# Fitting a minibinder to phosphoenolpyruvate--glycerone phosphotransferase

A methionine on a helix of bacterial phosphoenolpyruvate--glycerone phosphotransferase sits in the middle of the site examined here, where both helices of a 65-residue minibinder meet it. All structures and binding outcomes below are computed predictions, and none is a laboratory measurement.

Target sequence: MAFVGIVLISHSSHIAEGTKELIRQVMKEVPIETAGGTDEGEIGTSIEKINAAIEQANQGEGVLLFYDIGSAKMNAEMAIEITGRDDLKLIEAPIVEGSYVAAVEAGMEKNLDEVYQSVTRSFGKKQ

Starting binder: PSKEEQKARFLRVYDELYGKTLRQYEKAKAKGDGPENREIMKFLLKELDDADNLLEAYFKAVDAQ

A model of the two together, with the target as the first chain:
């Protein structure tokens, strides 16, 4: 069974991994990959980690990307643009609560657009 | 979308994030040079620098398409 994948992008590896751990309380099967911190392990983001996470999360049903703050959004936008794929979506929702809902929805075998729309209806645009 | 449209979209993302980060930096700067505040300013300056580097890299990537 293939699911919509989830990528968690954060300046902190601990935020990304902790969010995944939280989701795993209710969802075991949906692919969730993290891209937290710089390549050196410091606070920041890494386009290389984002690209790797996208590849690992992809099961052929598309991938939703979540981010925390600041330049993480720009890194995610750049990763999507360089890839040139049309089955990657960056979503404007809180990284923790939004990805939790996305994982539950993806686990119900909803497709990328359905999961995207469900999360955006629940959270809309960030303030 | 044309290269110009792609760049304009990314520039809007950059402007919004840069503007918010710069405002946070200016607020921190107004509080003075205490050691805790200096660390906050250092992080915010790094975010501004990263935003500039990402904008440049994005424009180069679009131009190479």
């Amino acid at each position: 069974m293939a699911f919509v994948g989830i990528v968690l992008i954060s300046h902190s590896s601990h935020i990304a991994e902790g969010t995944k751990e939280l989701i795993r309380q209710v969802m075991k099967e949906v692919p969730i990959e993290t891209a937290g911190g710089t390549d050196e392990g410091e606070i920041g983001t890494s386009i290389e980690k984002i690209n790797a996470a996208i590849e690992q999360a992809n099961q052929g049903e598309g991938v939703l990307l979540f981010y925390d703050i600041g330049s993480a959004k720009m890194n995610a936008e750049m990763a999507i643009e360089i890839t040139g794929r049309d089955d990657l979506k960056l979503i404007e929702a809180p990284i923790v609560e939004g990805s939790y809902v996305a994982a539950v929805e993806a686990g119900m075998e909803k497709n990328l657009d359905e999961v995207y729309q469900s999360v955006t209806r629940s959270f809309g645009k960030k303030q | 979308p044309s290269k110009e449209e792609q760049k304009a979209r990314f520039l809007r993302v950059y402007d919004e994030l840069y503007g918010k980060t710069l405002r946070q930096y200016e607020k921190a700067k107004a509080k003075g040079d205490g050691p805790e505040n200096r660390e906050i300013m250092k992080f915010l300056l790094k975010e501004l620098d990263d935003a500039d580097n990402l904008l440049e890299a994005y424009f180069k990537a679009v131009d190479a398409q």

That methionine is the target's M74. Around it, the target presents helical residues from S71 to I82 and loop residues including H11, I43 and G70. Each trial makes one substitution in the current lead, the best design so far, beginning with the starting binder.

## Along the target helix

Trial 1. What does Y58V do on binder helix 2, where the tyrosine rests against target M78 and E81?

Prediction: The substitution is computed to be unfavorable. The variant has no reliable pose, but valine is probably too short to cover the same surface.

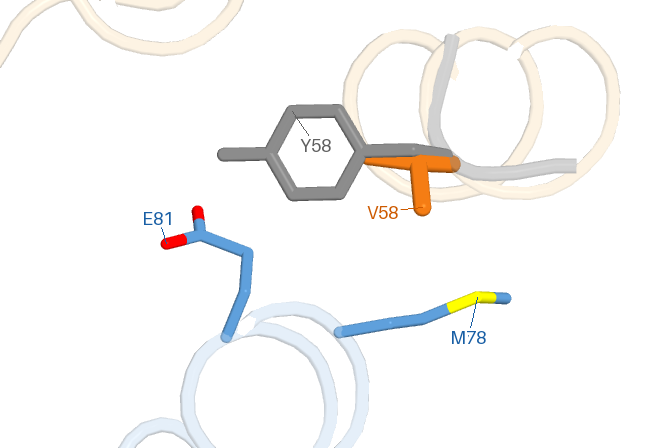
Y58V laid onto the earlier design's pose, with the old side chain gray, the new one orange and target M78 and E81 blue. Throughout, dashed lines are the polar contacts of just the one model drawn; some don't hold up in repeat predictions, and the text doesn't count them.

Trial 2. Y14 on binder helix 1 lies against target M74. How does Y14F fare?

Prediction: Predicted binding is weaker, and the binder's placement is uncertain. Only the hydroxyl is removed, which suggests a role for it that the M74 contact does not explain.

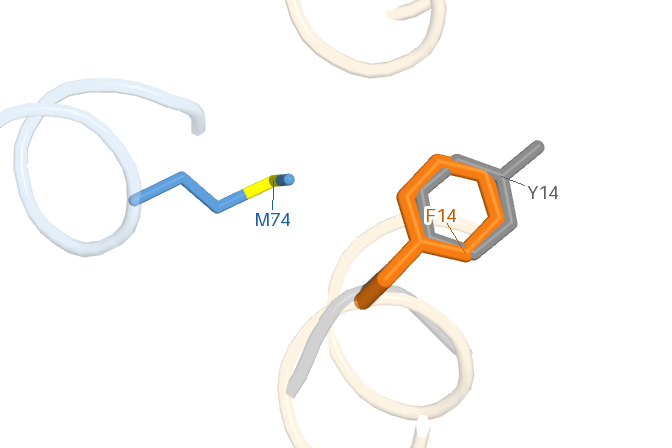
Y14F beside target M74.

Trial 3. E47 on binder helix 2 touches target H11 and hydrogen-bonds to H11 and S71, including the S71 backbone. What follows from E47D?

Prediction: This is a predicted loss, with no dependable pose. Aspartate keeps the charge but is one carbon shorter, so it may not reach those partners.

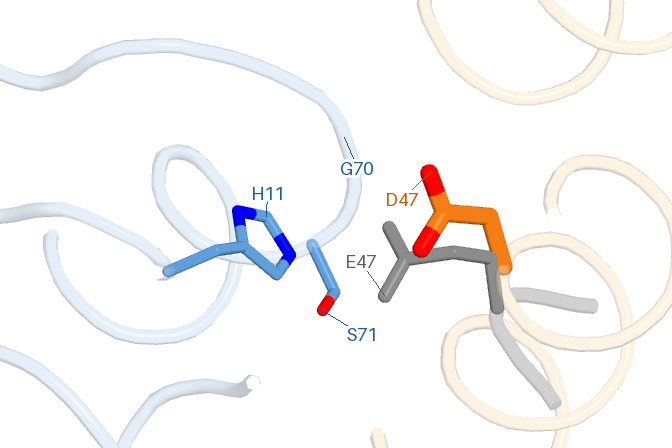
E47D near target H11, G70 and S71.

Trial 4. What if Y14A replaces the binder's ring against target M74 with a methyl group?

Prediction: The variant is expected to be a weaker binder. Its contacts cannot be trusted, though alanine presumably leaves part of the methionine uncovered.

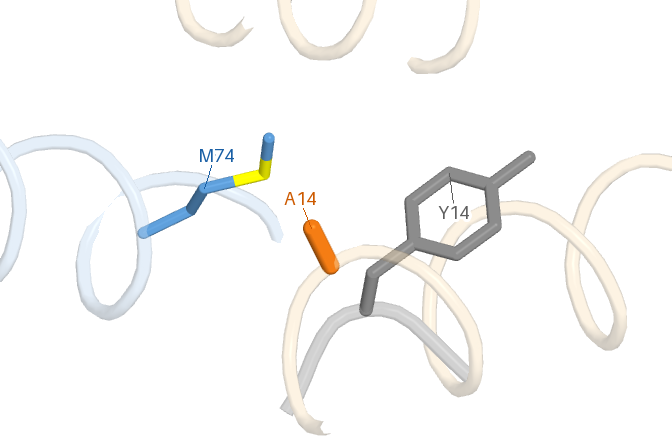
Y14A next to target M74.

Trial 5. How does Y14M, which trades that same ring on target M74 for a flexible chain, compare?

Prediction: It is computed to be unfavorable and yields no clear pose. Hydrophobic character alone seems not to replace tyrosine, and the starting binder remains the current lead.

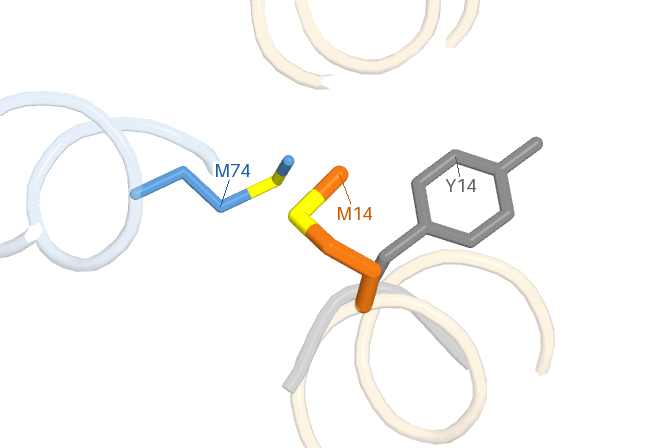
Y14M laid onto the earlier design's pose, with target M74.

Trial 6. V13 on binder helix 1 touches target K73. What is the effect of V13L?

Prediction: Predicted binding is stronger, and V13L is carried forward. Leucine keeps the K73 contact and also reaches target M74 and E77. Its extra length probably lets it cover the methionine along with the nonpolar stems of the charged residues.

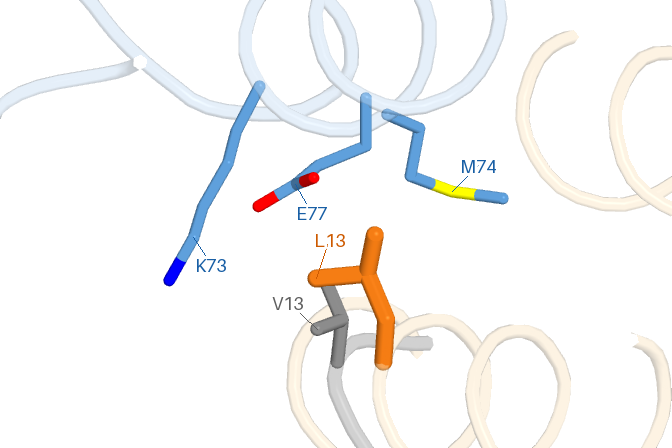
V13L with target K73, M74 and E77.

## The target loops and the methionine patch

Trial 7. In the current lead, L17 on binder helix 1 contacts target M74. What happens with L17F?

Prediction: The result is a predicted loss. No pose is reliable enough to show why, but a broad, rigid ring may fit poorly here.

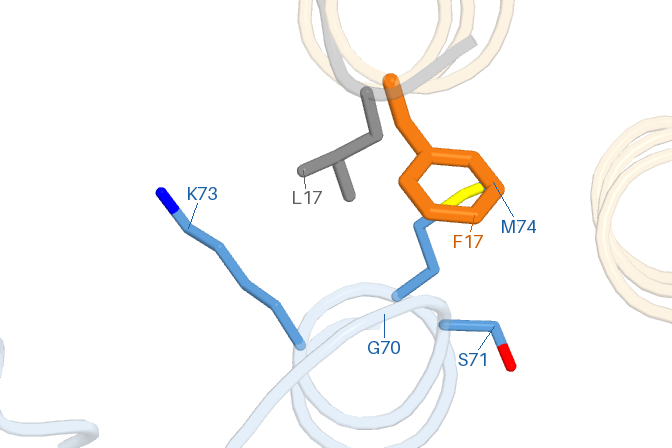
L17F among target G70, S71, K73 and M74.

Trial 8. F43 on binder helix 2 leans on the target's loop residues H11 and I43. What does F43V do?

Prediction: Predicted binding is much weaker, and the binder cannot be placed with confidence. Valine likely lacks the reach and flat surface needed to lie across both residues.

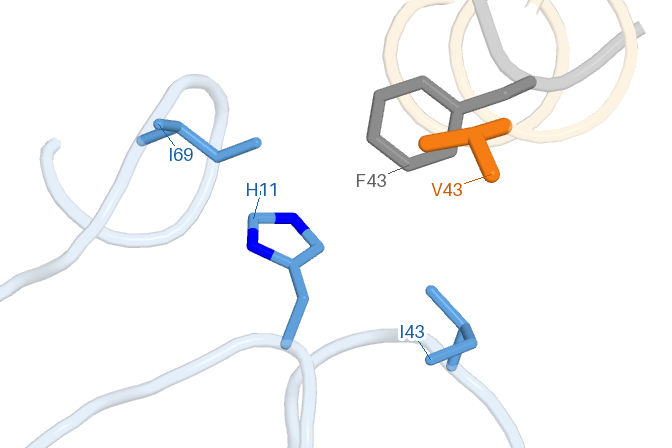
F43V near target H11, I43 and I69.

Trial 9. L54 on binder helix 2 sits against target M74 and N75. How does its isomer fare in L54I?

Prediction: This is a large predicted gain, and the current lead becomes V13L/L54I. Isoleucine keeps those contacts and adds target M78. Branching closer to the backbone appears to suit the space between the methionines.

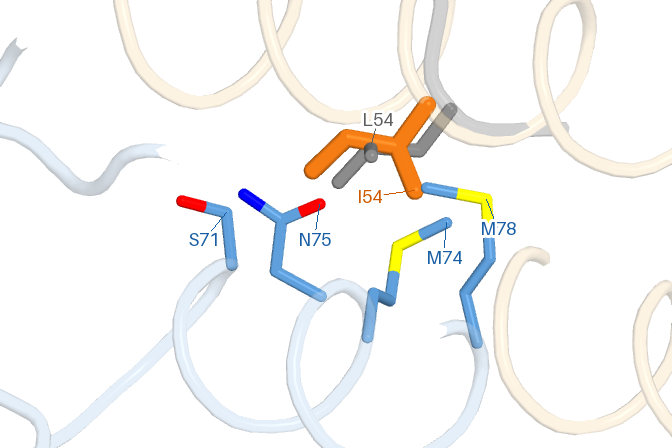
L54I with target S71, M74, N75 and M78.

Trial 10. Binder I54 now touches target M74, N75 and M78. What comes of I54H?

Prediction: The substitution is computed to be strongly unfavorable. Histidine keeps M74 and N75 but loses M78, and binder F10 loses touch with target E77. A flat, polar ring is probably a poor match for this largely nonpolar patch.

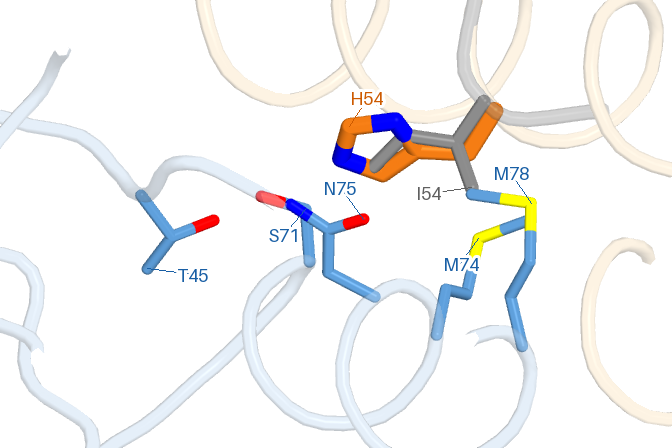
I54H among target T45, S71, M74, N75 and M78.

Trial 11. Binder L17 now lies against target G70, S71 and M74. What if L17E puts a charge there?

Prediction: Predicted binding is about the same, so leucine stays. Glutamate retains only M74, while binder I54 picks up target S71. The contacts that position 17 gives up may contribute little, or may be offset.

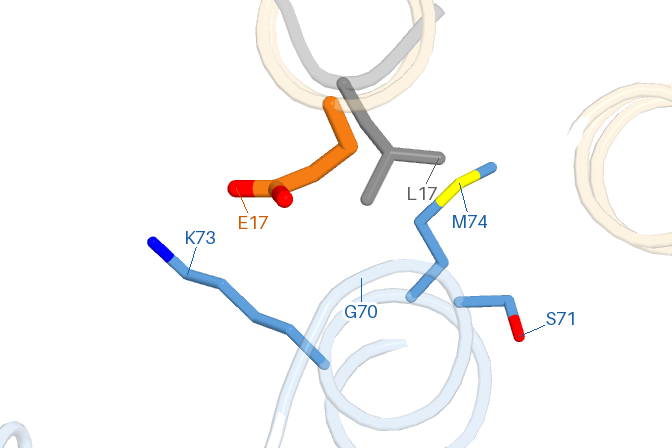
L17E near target G70, S71, K73 and M74.

Trial 12. What does L17M do at the same binder position, against target G70, S71 and M74?

Prediction: It is computed to be roughly neutral, and the current lead stands. Methionine makes the same contacts as leucine. The position seems to tolerate flexible chains of differing polarity better than the ring tried earlier.

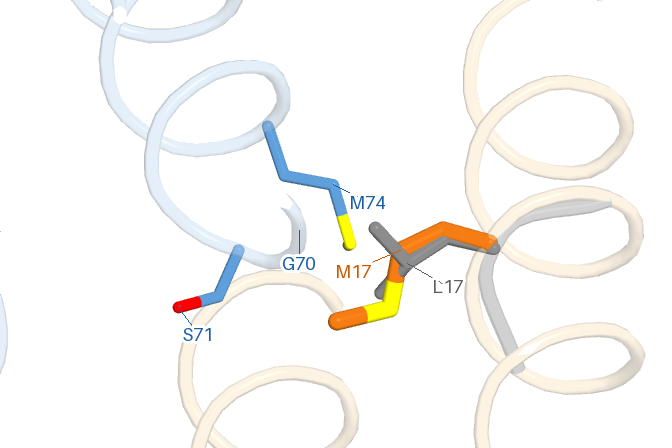
L17M beside target G70, S71 and M74.

Trial 13. Binder Y14 still rests on target M74. How does the current lead respond to Y14V?

Prediction: The variant is expected to be a much weaker binder and has no trustworthy pose. Taken with phenylalanine, alanine and methionine, valine suggests that the whole tyrosine matters, hydroxyl included.

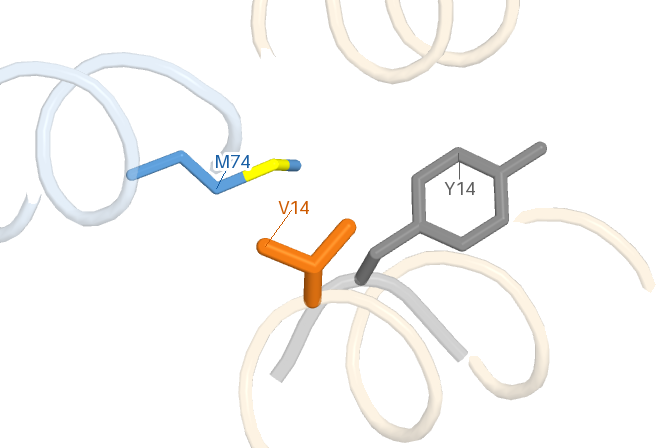
Y14V next to target M74.

## The acidic edge and its neighbors

Trial 14. Q6 on binder helix 1 hydrogen-bonds to target E81. What changes with Q6R?

Prediction: The substitution is computed to be favorable and joins the current lead. Arginine lies against E81 and forms a salt bridge with it, while binder R9 gives up its own bridge to that residue. Binder Q65 also gains a hydrogen bond to the backbone of target I82. A long, positive side chain plausibly suits this acidic edge better than a neutral amide.

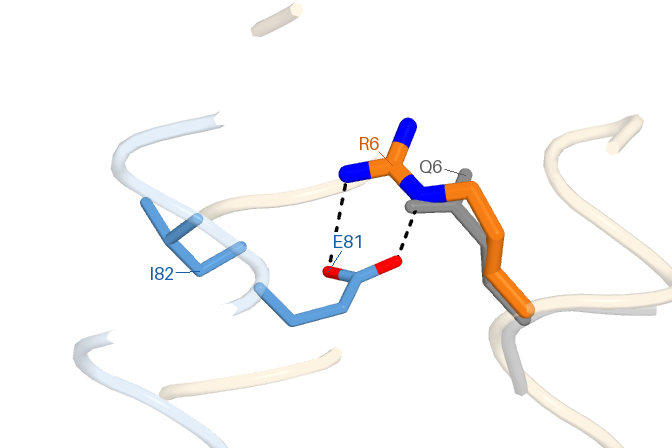
Q6R with target E81 and I82.

Trial 15. Binder Y58 now covers target M78, E81 and I82 and hydrogen-bonds to E81. What does Y58R do?

Prediction: A large predicted loss follows. Arginine touches M78 and E81 and makes a salt bridge with E81, but loses I82. Binder A61 and Q65 also lose their contacts with I82, and binder I54 leaves M78, although binder A51 gains target M74. The new charge pair apparently cannot make up for the packing that the ring supports.

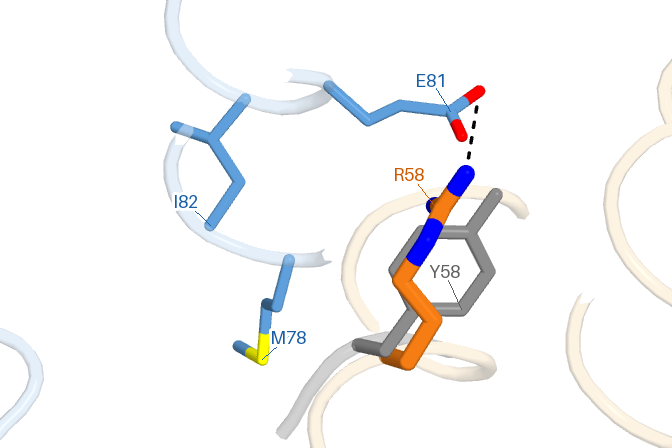
Y58R beside target M78, E81 and I82.

Trial 16. Binder R6 lies against target E81 and pairs with its charge. What is the effect of R6S?

Prediction: Predicted binding is weaker. Serine hydrogen-bonds to E81 without the packing or salt bridge, which likely accounts for the drop. Binder Q65 loses its bond to target I82, while binder A51 gains contact with target M74.

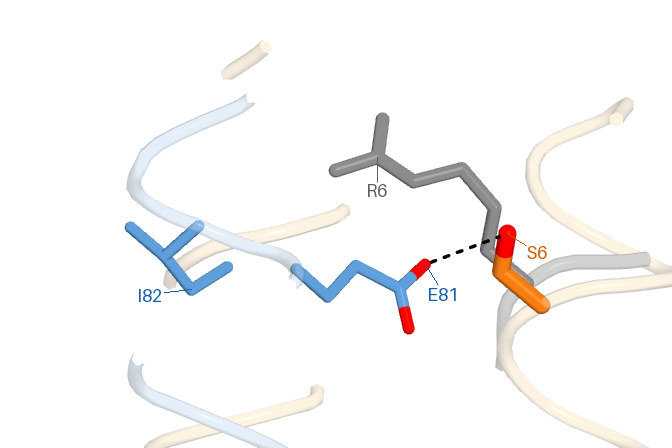
R6S near target E81 and I82.

Trial 17. What if R6H puts a ring in place of the binder arginine paired with target E81?

Prediction: This variant is expected to be a weaker binder. Histidine both touches and hydrogen-bonds to E81, but binder Y58 loses target I82. Histidine is mostly uncharged, so the series points to arginine's charge, perhaps with its reach, as the useful feature.

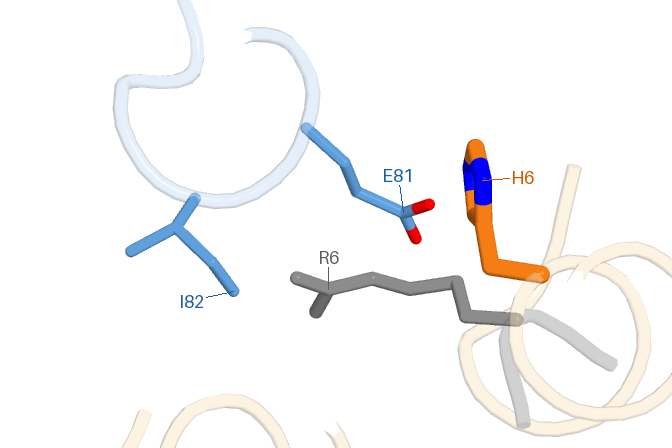
R6H with target E81 and I82.

Trial 18. How does I54N fare, where the binder's isoleucine contacts target M74, N75 and M78?

Prediction: It is computed to be strongly unfavorable. Asparagine touches both methionines and hydrogen-bonds to N75, while binder Y58 and Q65 lose their contacts with target I82. As with histidine, burying a polar group beside the methionines probably costs more than it returns.

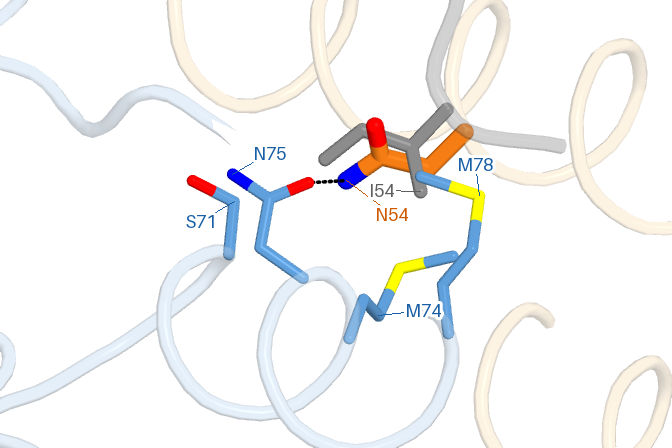
I54N among target S71, M74, N75 and M78.

## The whole interface

The best design overall is Q6R/V13L/L54I, which is expected to be a much stronger binder than the start and has a confidently predicted interface.

Final binder: PSKEERKARFLRLYDELYGKTLRQYEKAKAKGDGPENREIMKFLLKELDDADNILEAYFKAVDAQ

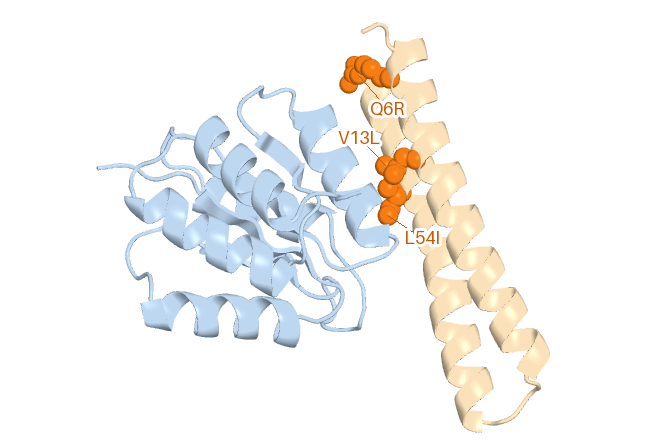
The final complex, with the target pale blue, the binder pale orange and the side chains changed by Q6R/V13L/L54I as orange spheres.

At the center, the predictions favor closely fitted nonpolar side chains: leucine at binder position 13, reaching target M74, and isoleucine at 54, spanning target M74 and M78. Around them they favor aromatic residues, with binder Y14 on target M74, binder Y58 across target M78, E81 and I82, and binder F43 on target H11 and I43.

For the polar contacts, they favor long side chains: glutamate at binder position 47 for target H11 and S71, and arginine at 6 for target E81. Binder position 17 is more permissive, accepting leucine, methionine or glutamate, though phenylalanine is disfavored.

The binder changes to avoid, by these predictions, are replacing the aromatic residues at 14, 43 and 58, shortening E47, removing the charge at 6 and putting a polar residue at 54. A new hydrogen bond or salt bridge is unlikely to help if it comes at the expense of nonpolar packing on the target's methionines.